Designing a minibinder for a nuclear transport factor 2 family protein

The target is a nuclear transport factor 2 family protein from Streptomyces canus.

Target sequence: MTAIQRTPTDTVRSLFAAIDDGNFVSEIDTLVAEDVYFHFGSTEPQSTKAALVGTMEALGGSIDGIRHDISALWEPEPGTVVVTCDVHYRRNDGRELTLPCCNVFRVRDGLVHDYRIYMDINPALAP

Starting minibinder: GSSLRSVYARAFKDGVEVEAEVFLVGANERGEVLVLVEVSYRDGTHSILFYVIVPREVYERLVEAAESGSVEVVVDVDRRTVRVER

Backbone model:
């Protein structure tokens, strides 16, 4: 049996780094499972890596930059990683804002299989 | 599903009663005690996910609610608060 060497917390740190560096789409195959369950705030849950990419690209239509300021990241149970953070958004119109966020990930074999984002994104998307 | 313990709660959004499930996460590395809230509607609004940092004594009551079911849990979605009654 061969396992991916990366720990669950390392997988999640790599995912946030990829997002913040603008490399999420190019790196996603090393981070996220094909059949990932994805639920973002008040949106409908989605399945598949392709749906997750679509959501991130749609967000990019109004968001110029993003940075996660992680305040805590820990593994309360094997394979489950919880992150609390402030997310800094730069909008395409030049406005900036910061929103609190909690993410819960389930990781297996170095890949995210379940990705839930507990936050209200609407202030970042308002006209 | 979830491996986290949870309890069902009555929730209120814009004065309308809805249902929520409150998941017990526990203390983070900073010692803050967290719960996650999942709100579901049938009135045409989406599911809502958010977290709440609660006082330790509230968290302990939520654990009691999850174990016994004898304690009522109430969520105010607009204020993003969780409280335990009785």
């Amino acid at each position: 049996m061969t396992a991916i060497q990366r720990t669950p917390t390392d997988t999640v740190r790599s995912l946030f780094a990829a997002i913040d560096d603008g490399n999420f789409v190019s790196e996603i195959d090393t981070l996220v499972a094909e059949d990932v369950y994805f639920h973002f705030g008040s949106t409908e849950p989605q399945s598949t890596k392709a749906a997750l990419v679509g959501t991130m690209e749609a967000l990019g239509g109004s968001i110029d930059g993003i940075r996660h300021d992680i305040s805590a990241l820990w593994e309360p149970e094997p394979g489950t990683v919880v992150v609390t953070c402030d997310v800094h958004y730069r909008r395409n119109d030049g406005r900036e804002l910061t929103l609190p966020c909690c993410n819960v990930f389930r990781v297996r074999d170095g890949l995210v299989h379940d990705y839930r984002i507990y936050m209200d994104i609407n202030p970042a998307l308002a006209p | 599903g979830s491996s986290l313990r949870s309890v069902y709660a009555r929730a209120f959004k814009d004065g309308v009663e809805v249902e929520a499930e409150v998941f017990l996460v526990g203390a983070n590395e900073r010692g803050e005690v967290l719960v996650l809230v999942e709100v579901s509607y049938r009135d045409g609004t989406h599911s809502i996910l958010f977290y709440v940092i609660v006082p330790r004594e509230v968290y302990e009551r939520l654990v009691e609610a999850a174990e016994s079911g004898s304690v009522e849990v109430v969520v105010d979605v607009d204020r993003r608060t969780v409280r335990v009654e009785r």

Every structure and binding outcome here comes from computation rather than experiment.

The first candidate, Val25Leu/Leu49Arg, should bind less tightly than the starting design, which remains the parent. The binder's Val25 touches target Trp74 and Val82, while leucine keeps only Val82. Arg49 gains hydrogen bonds but brings its positive charge near target Arg116, whose salt bridge to binder Glu38 disappears. Repulsion may contribute, though either substitution could be responsible.

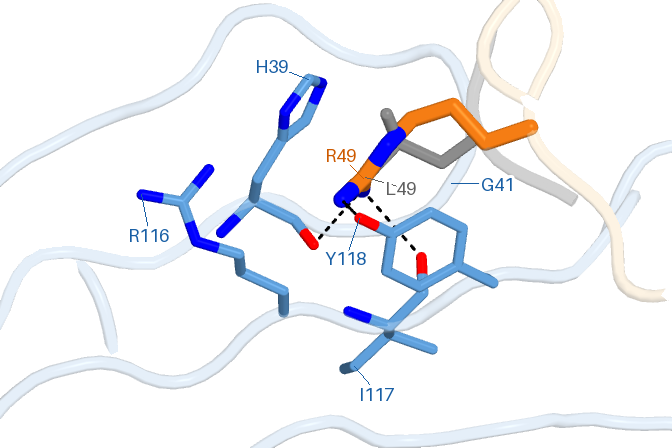
Leu49Arg, old side chain in gray and new in orange, with target His39, Arg116 and Tyr118 in blue. Dashes in these pictures mark polar contacts in a single prediction; the discussion ignores those that don't recur across predictions.

Ala27Gln/Leu49Ile leaves predicted binding about the same, so the parent stays. Position 27 only brushes target Trp74 either way. Ile49 keeps target Tyr118 but loses His39 and Gly41. The binder shifts and gains backbone hydrogen bonds to Trp74, perhaps offsetting those losses.

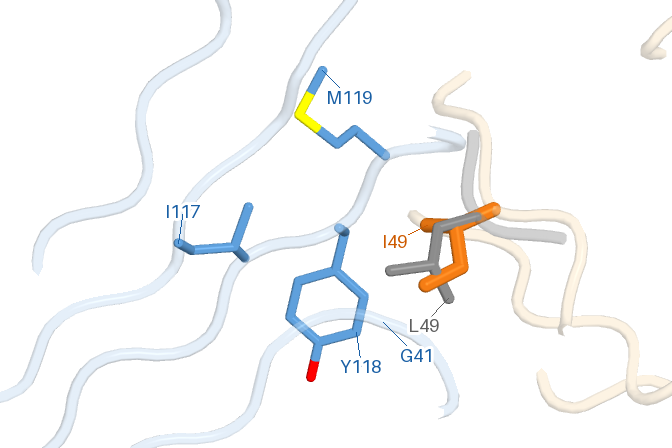
Leu49Ile with target Gly41 and Tyr118, the old binder overlaid on the new pose.

For Ser2Val/Leu34Glu, predicted affinity is badly compromised. The binder cannot be placed reliably, so its new contacts are unknown. Its Ser2 is peripheral in the parent, but Leu34 rests against target Trp74, a nonpolar contact that charged glutamate would probably serve poorly.

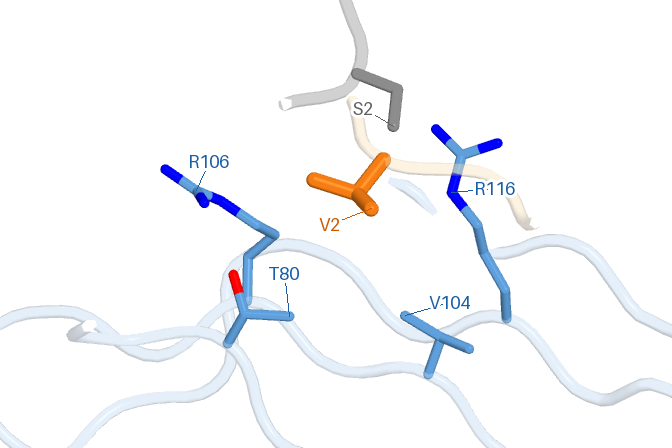
Ser2Val with target Val104, Arg106 and Arg116.

The Leu36Ser/Arg80Tyr candidate should bind far less tightly than the parent, and it too lacks a dependable pose. Small, polar serine probably cannot replace leucine against target Cys102 and Tyr118, and neutral tyrosine cannot keep arginine's salt bridge to target Asp120.

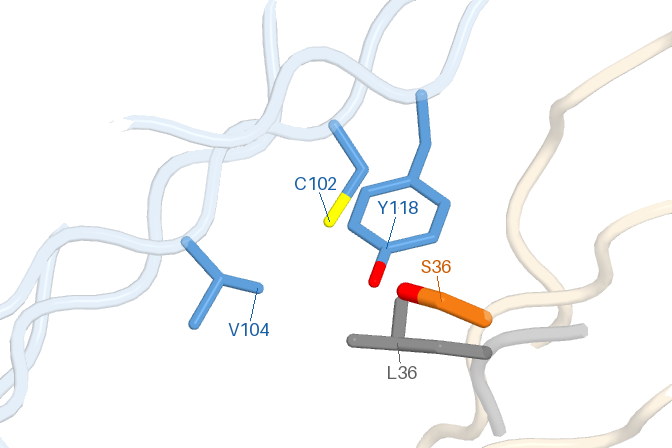
Leu36Ser with target Cys102, Val104 and Tyr118.

Leu36Lys/Ser47Asp greatly weakens predicted binding and leaves the pose uncertain. The parent's Ser47 only skims the target around Ser42, whereas its Leu36 meets target Cys102 and Tyr118. Burying a charge there would plausibly be costly, although the aspartate may also matter.

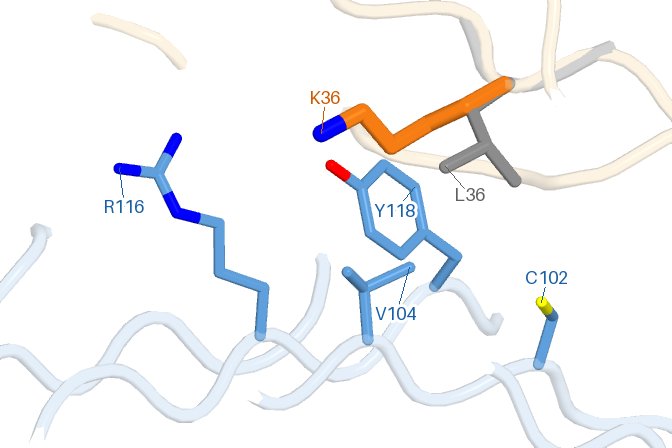
Leu36Lys overlaid on the parent's pose, with target Cys102, Arg116 and Tyr118.

Expected affinity for Leu4Lys/Val25Leu is much lower, again without a trustworthy pose. Lysine might seem a good partner for target Glu77, which binder Leu4 touches, but the pair shows no benefit. Val25Leu has now featured in two setbacks, hinting that compact valine better suits target Trp74 and Val82.

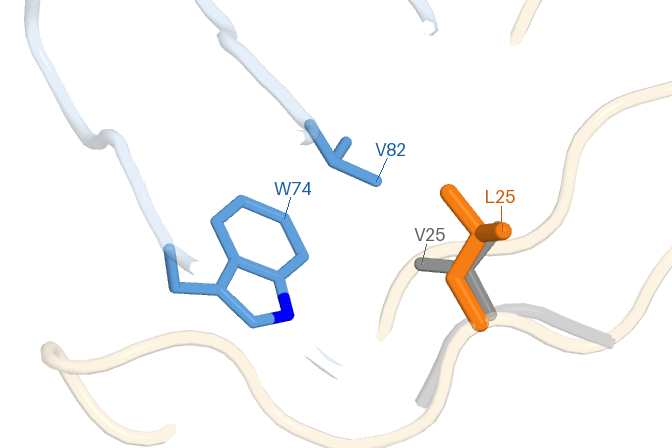
Val25Leu with target Trp74 and Val82.

The Glu29Asp/Ile53Arg candidate should bind more tightly, and it becomes the parent. Binder Ile53 has no consistent partner, but the longer, polar arginine hydrogen bonds to target Thr84. Position 29 gives up only faint contacts. The backbones of binder Gly26 and Glu32 gain hydrogen bonds to target Trp74, and binder Leu34 reaches Thr84. These gains may outweigh losses that include the backbone bond between binder Leu49 and target Gly41.

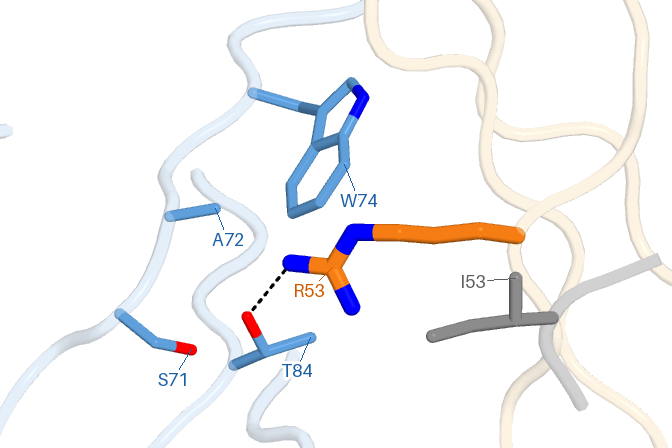
Ile53Arg with target Trp74 and Thr84.

Leu36Ile/Ser47Ile strengthens predicted binding, and both substitutions carry forward. Ile36 keeps target Cys102 and Tyr118, changing shape while staying hydrophobic. Ile47 settles against target Ser42, which serine only grazes. A closer fit at either position could explain the gain.

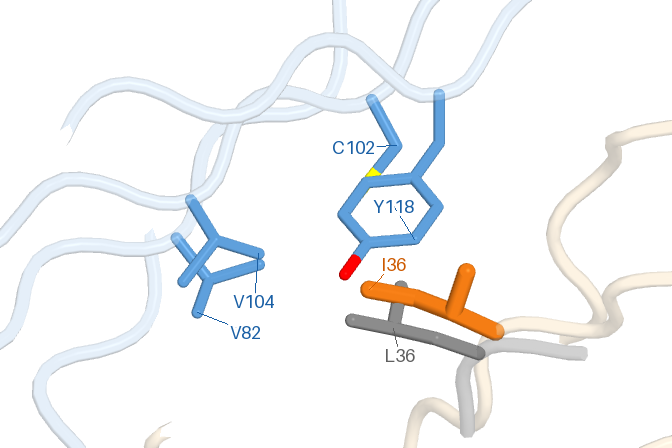
Leu36Ile with target Cys102, Val104 and Tyr118.

With Leu34Arg/Ile36Leu, modelled affinity falls sharply. Binder Leu34 lies against target Trp74 and Thr84, but arginine leaves them for Pro100. The pose moves, and binder Gly26 loses its bond to Trp74. The restored Leu36 keeps the same partners, making the charge at 34 the likelier cause.

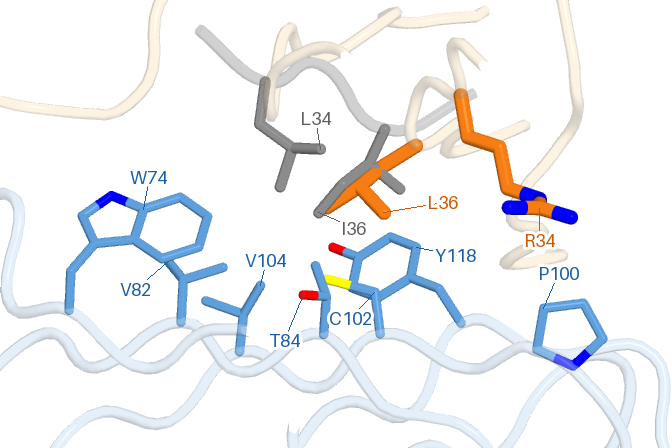
Leu34Arg and Ile36Leu with target Trp74, Thr84, Pro100 and Tyr118.

The Leu4Asp/Leu49Ala candidate should bind much more weakly than the parent. Binder Leu4 by now contacts target Val104, a nonpolar partner that aspartate abandons. Ala49 keeps target Tyr118, loses Gly41 and Met119, and adds a backbone bond with Asp120. The binder shifts, and its Val25 and Gly26 lose their hold on target Trp74. Removing either leucine could contribute.

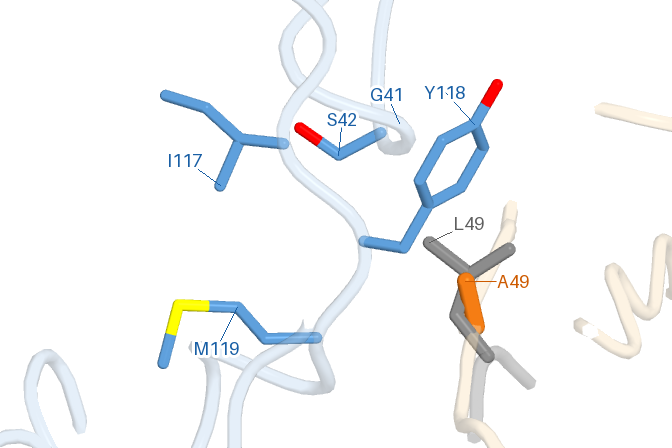
Leu49Ala with target Gly41, Tyr118 and Met119.

Arg30Asp/Glu32Met severely weakens computed binding. Binder Arg30 hydrogen bonds to the backbone of target Ser71, a donor role that aspartate's side chain cannot fill. Met32 loses the bond to target Trp74 as the pose changes. That bond comes from the binder's backbone, so the effect is probably indirect.

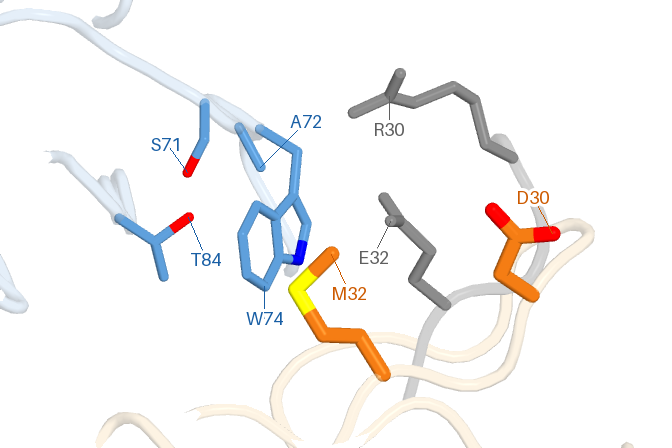
Arg30Asp and Glu32Met with target Ser71, Ala72 and Trp74.

Predicted affinity for Ser2Asn/Phe23Leu is far poorer. Both original residues hardly reach the target, and Leu23 actually makes firmer contact with target Tyr118. Yet the binder moves, losing hydrogen bonds to target Leu73 and Trp74. Phenylalanine may support the binder's own fold, but the local contacts don't explain the drop.

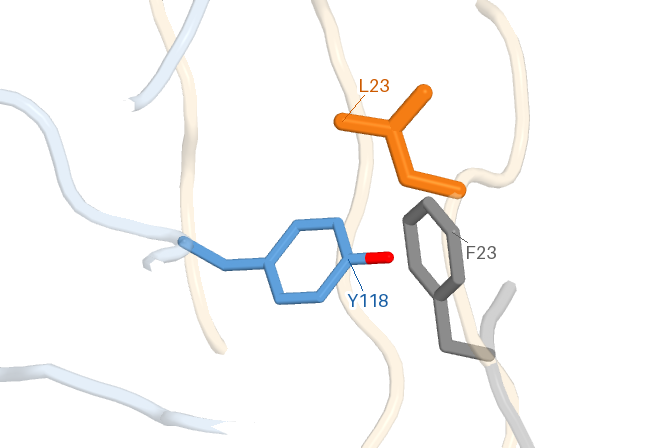
Phe23Leu with target Tyr118, the old binder overlaid on the new pose.

The Ile48His/Leu49Ala candidate should bind more tightly than the parent, and replaces it. Binder Ile48 has no lasting contact, while histidine lies against target Asp120, a reasonable neighbor for a polar ring. Ala49 again keeps target Tyr118 and gives up Gly41 and Met119. Alanine is thus acceptable in this setting, which casts suspicion on Leu4Asp in the earlier pairing without showing which substitution helps here.

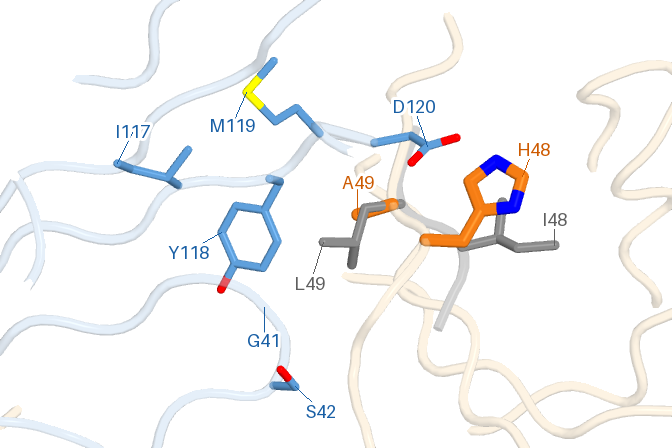
Ile48His and Leu49Ala with target Tyr118, Met119 and Asp120.

Ala27Leu/Arg30Gln is predicted to weaken binding greatly. Position 30, no longer hydrogen bonded to target Ser71 in this parent, stays marginal. Leu27 gains a backbone bond to target Trp74, but binder Gly26 and Glu32 lose theirs, and binder Asn28 loses its bond to target Leu73. Extra bulk at 27 may disturb this network.

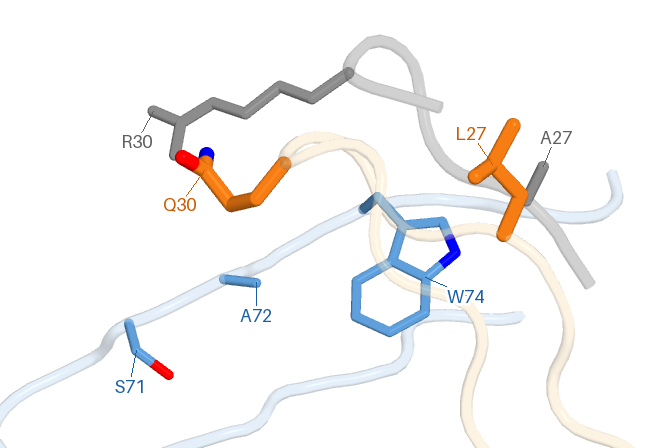
Ala27Leu and Arg30Gln with target Ser71, Ala72 and Trp74.

For Leu34Pro/Ala49Leu, expected affinity is heavily compromised. Pro34 still touches target Trp74 and Thr84, and Leu49 recovers target Gly41 and Met119. However, proline lacks a backbone NH and fits poorly in strands. Distortion could explain why binder Asn28 and Glu32 lose their hydrogen bonds to the target.

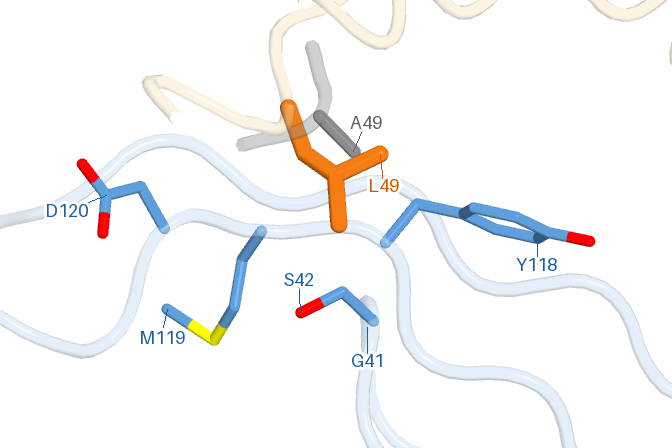
Ala49Leu with target Gly41, Tyr118 and Met119.

The Gly1Gln/Leu34Tyr candidate should bind far less tightly than the parent. Gln1 picks up target Val104, but Tyr34, like arginine before it, trades target Trp74 and Thr84 for Pro100. The binder moves and sheds hydrogen bonds around Trp74, suggesting that the ring is too large for leucine's place.

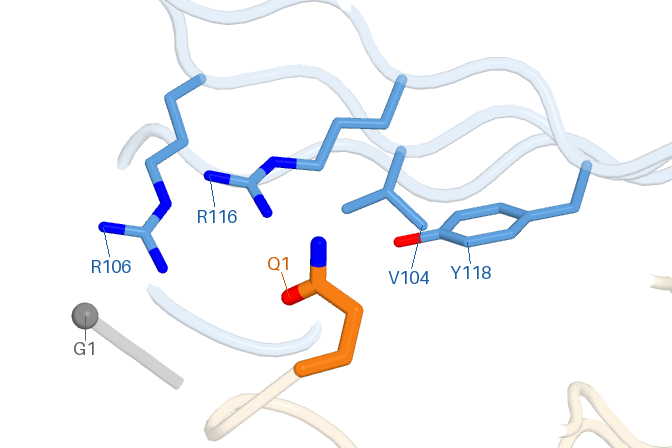
Gly1Gln with target Val104 and Arg116, the old binder overlaid on the new pose.

Ser2Gln/Ile36Val sharply weakens modelled binding. Position 2 stays at the fringe, and Val36 still meets target Cys102 and Tyr118. Binder Gly26, Asn28 and Glu32 nevertheless lose their hydrogen bonds to the target, while Ala27 and Arg30 gain others. Valine may fill the space less well, though its contacts alone don't account for so large a change.

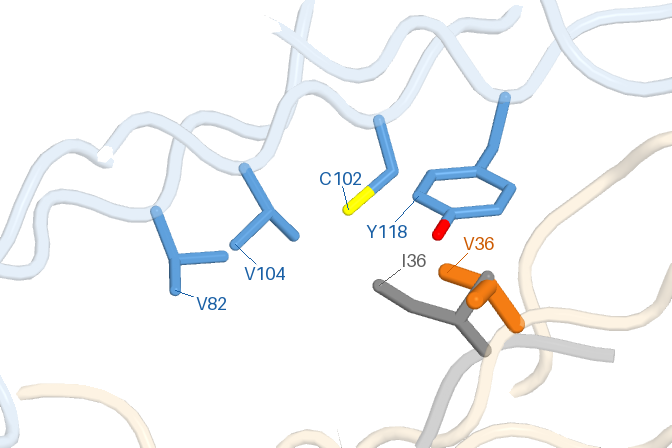
Ile36Val with target Val82, Cys102 and Tyr118.

The best design overall carries Glu29Asp/Leu36Ile/Ser47Ile/Ile48His/Leu49Ala/Ile53Arg. It has a confidently modelled interface and is predicted to bind far better than the start.

Final sequence: GSSLRSVYARAFKDGVEVEAEVFLVGANDRGEVLVIVEVSYRDGTHIHAFYVRVPREVYERLVEAAESGSVEVVVDVDRRTVRVER

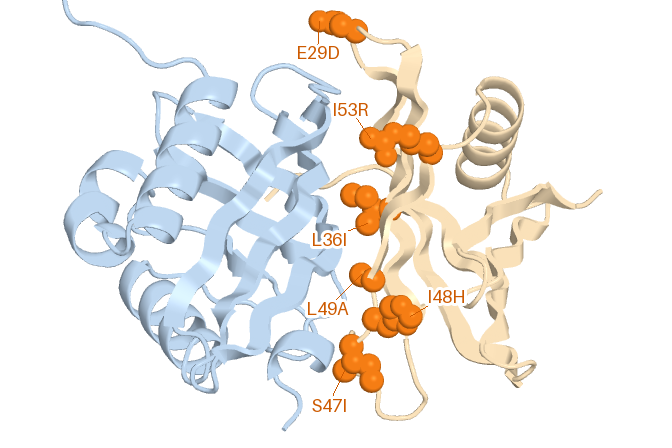
The final complex, with the target in pale blue, the binder in pale orange and side chains changed from the start as orange spheres.

The predictions favor a binder that lays nonpolar strand residues across the target's strands: Val25 against target Trp74 and Val82, Leu34 against Trp74 and Thr84, Ile36 against Cys102 and Tyr118, and aromatic Tyr51 against Thr84, Cys101 and Cys102. From a loop, binder Leu4 covers target Val104. They also favor hydrogen bonds from the backbones of binder Gly26 and Glu32 to target Trp74, and from binder Asn28 to the backbone of target Leu73.

Around this core, binder Glu38 and His46 hydrogen bond to target His39 and Ser42 respectively, and a small Ala49 suffices at target Tyr118 when binder His48 meets Asp120. The binder's Asp29, Ile47 and Arg53 arrive in favorable pairs but are not among the final main contacts, so their individual value is uncertain.

The predictions argue against charge at binder positions 4, 34 and 36, proline or a bulky ring at 34, a smaller side chain at 36 and a larger one at 25, though each lesson is inferred from paired substitutions. Above all, they disfavor changes that disturb the contacts around target Trp74, even when new contacts appear elsewhere.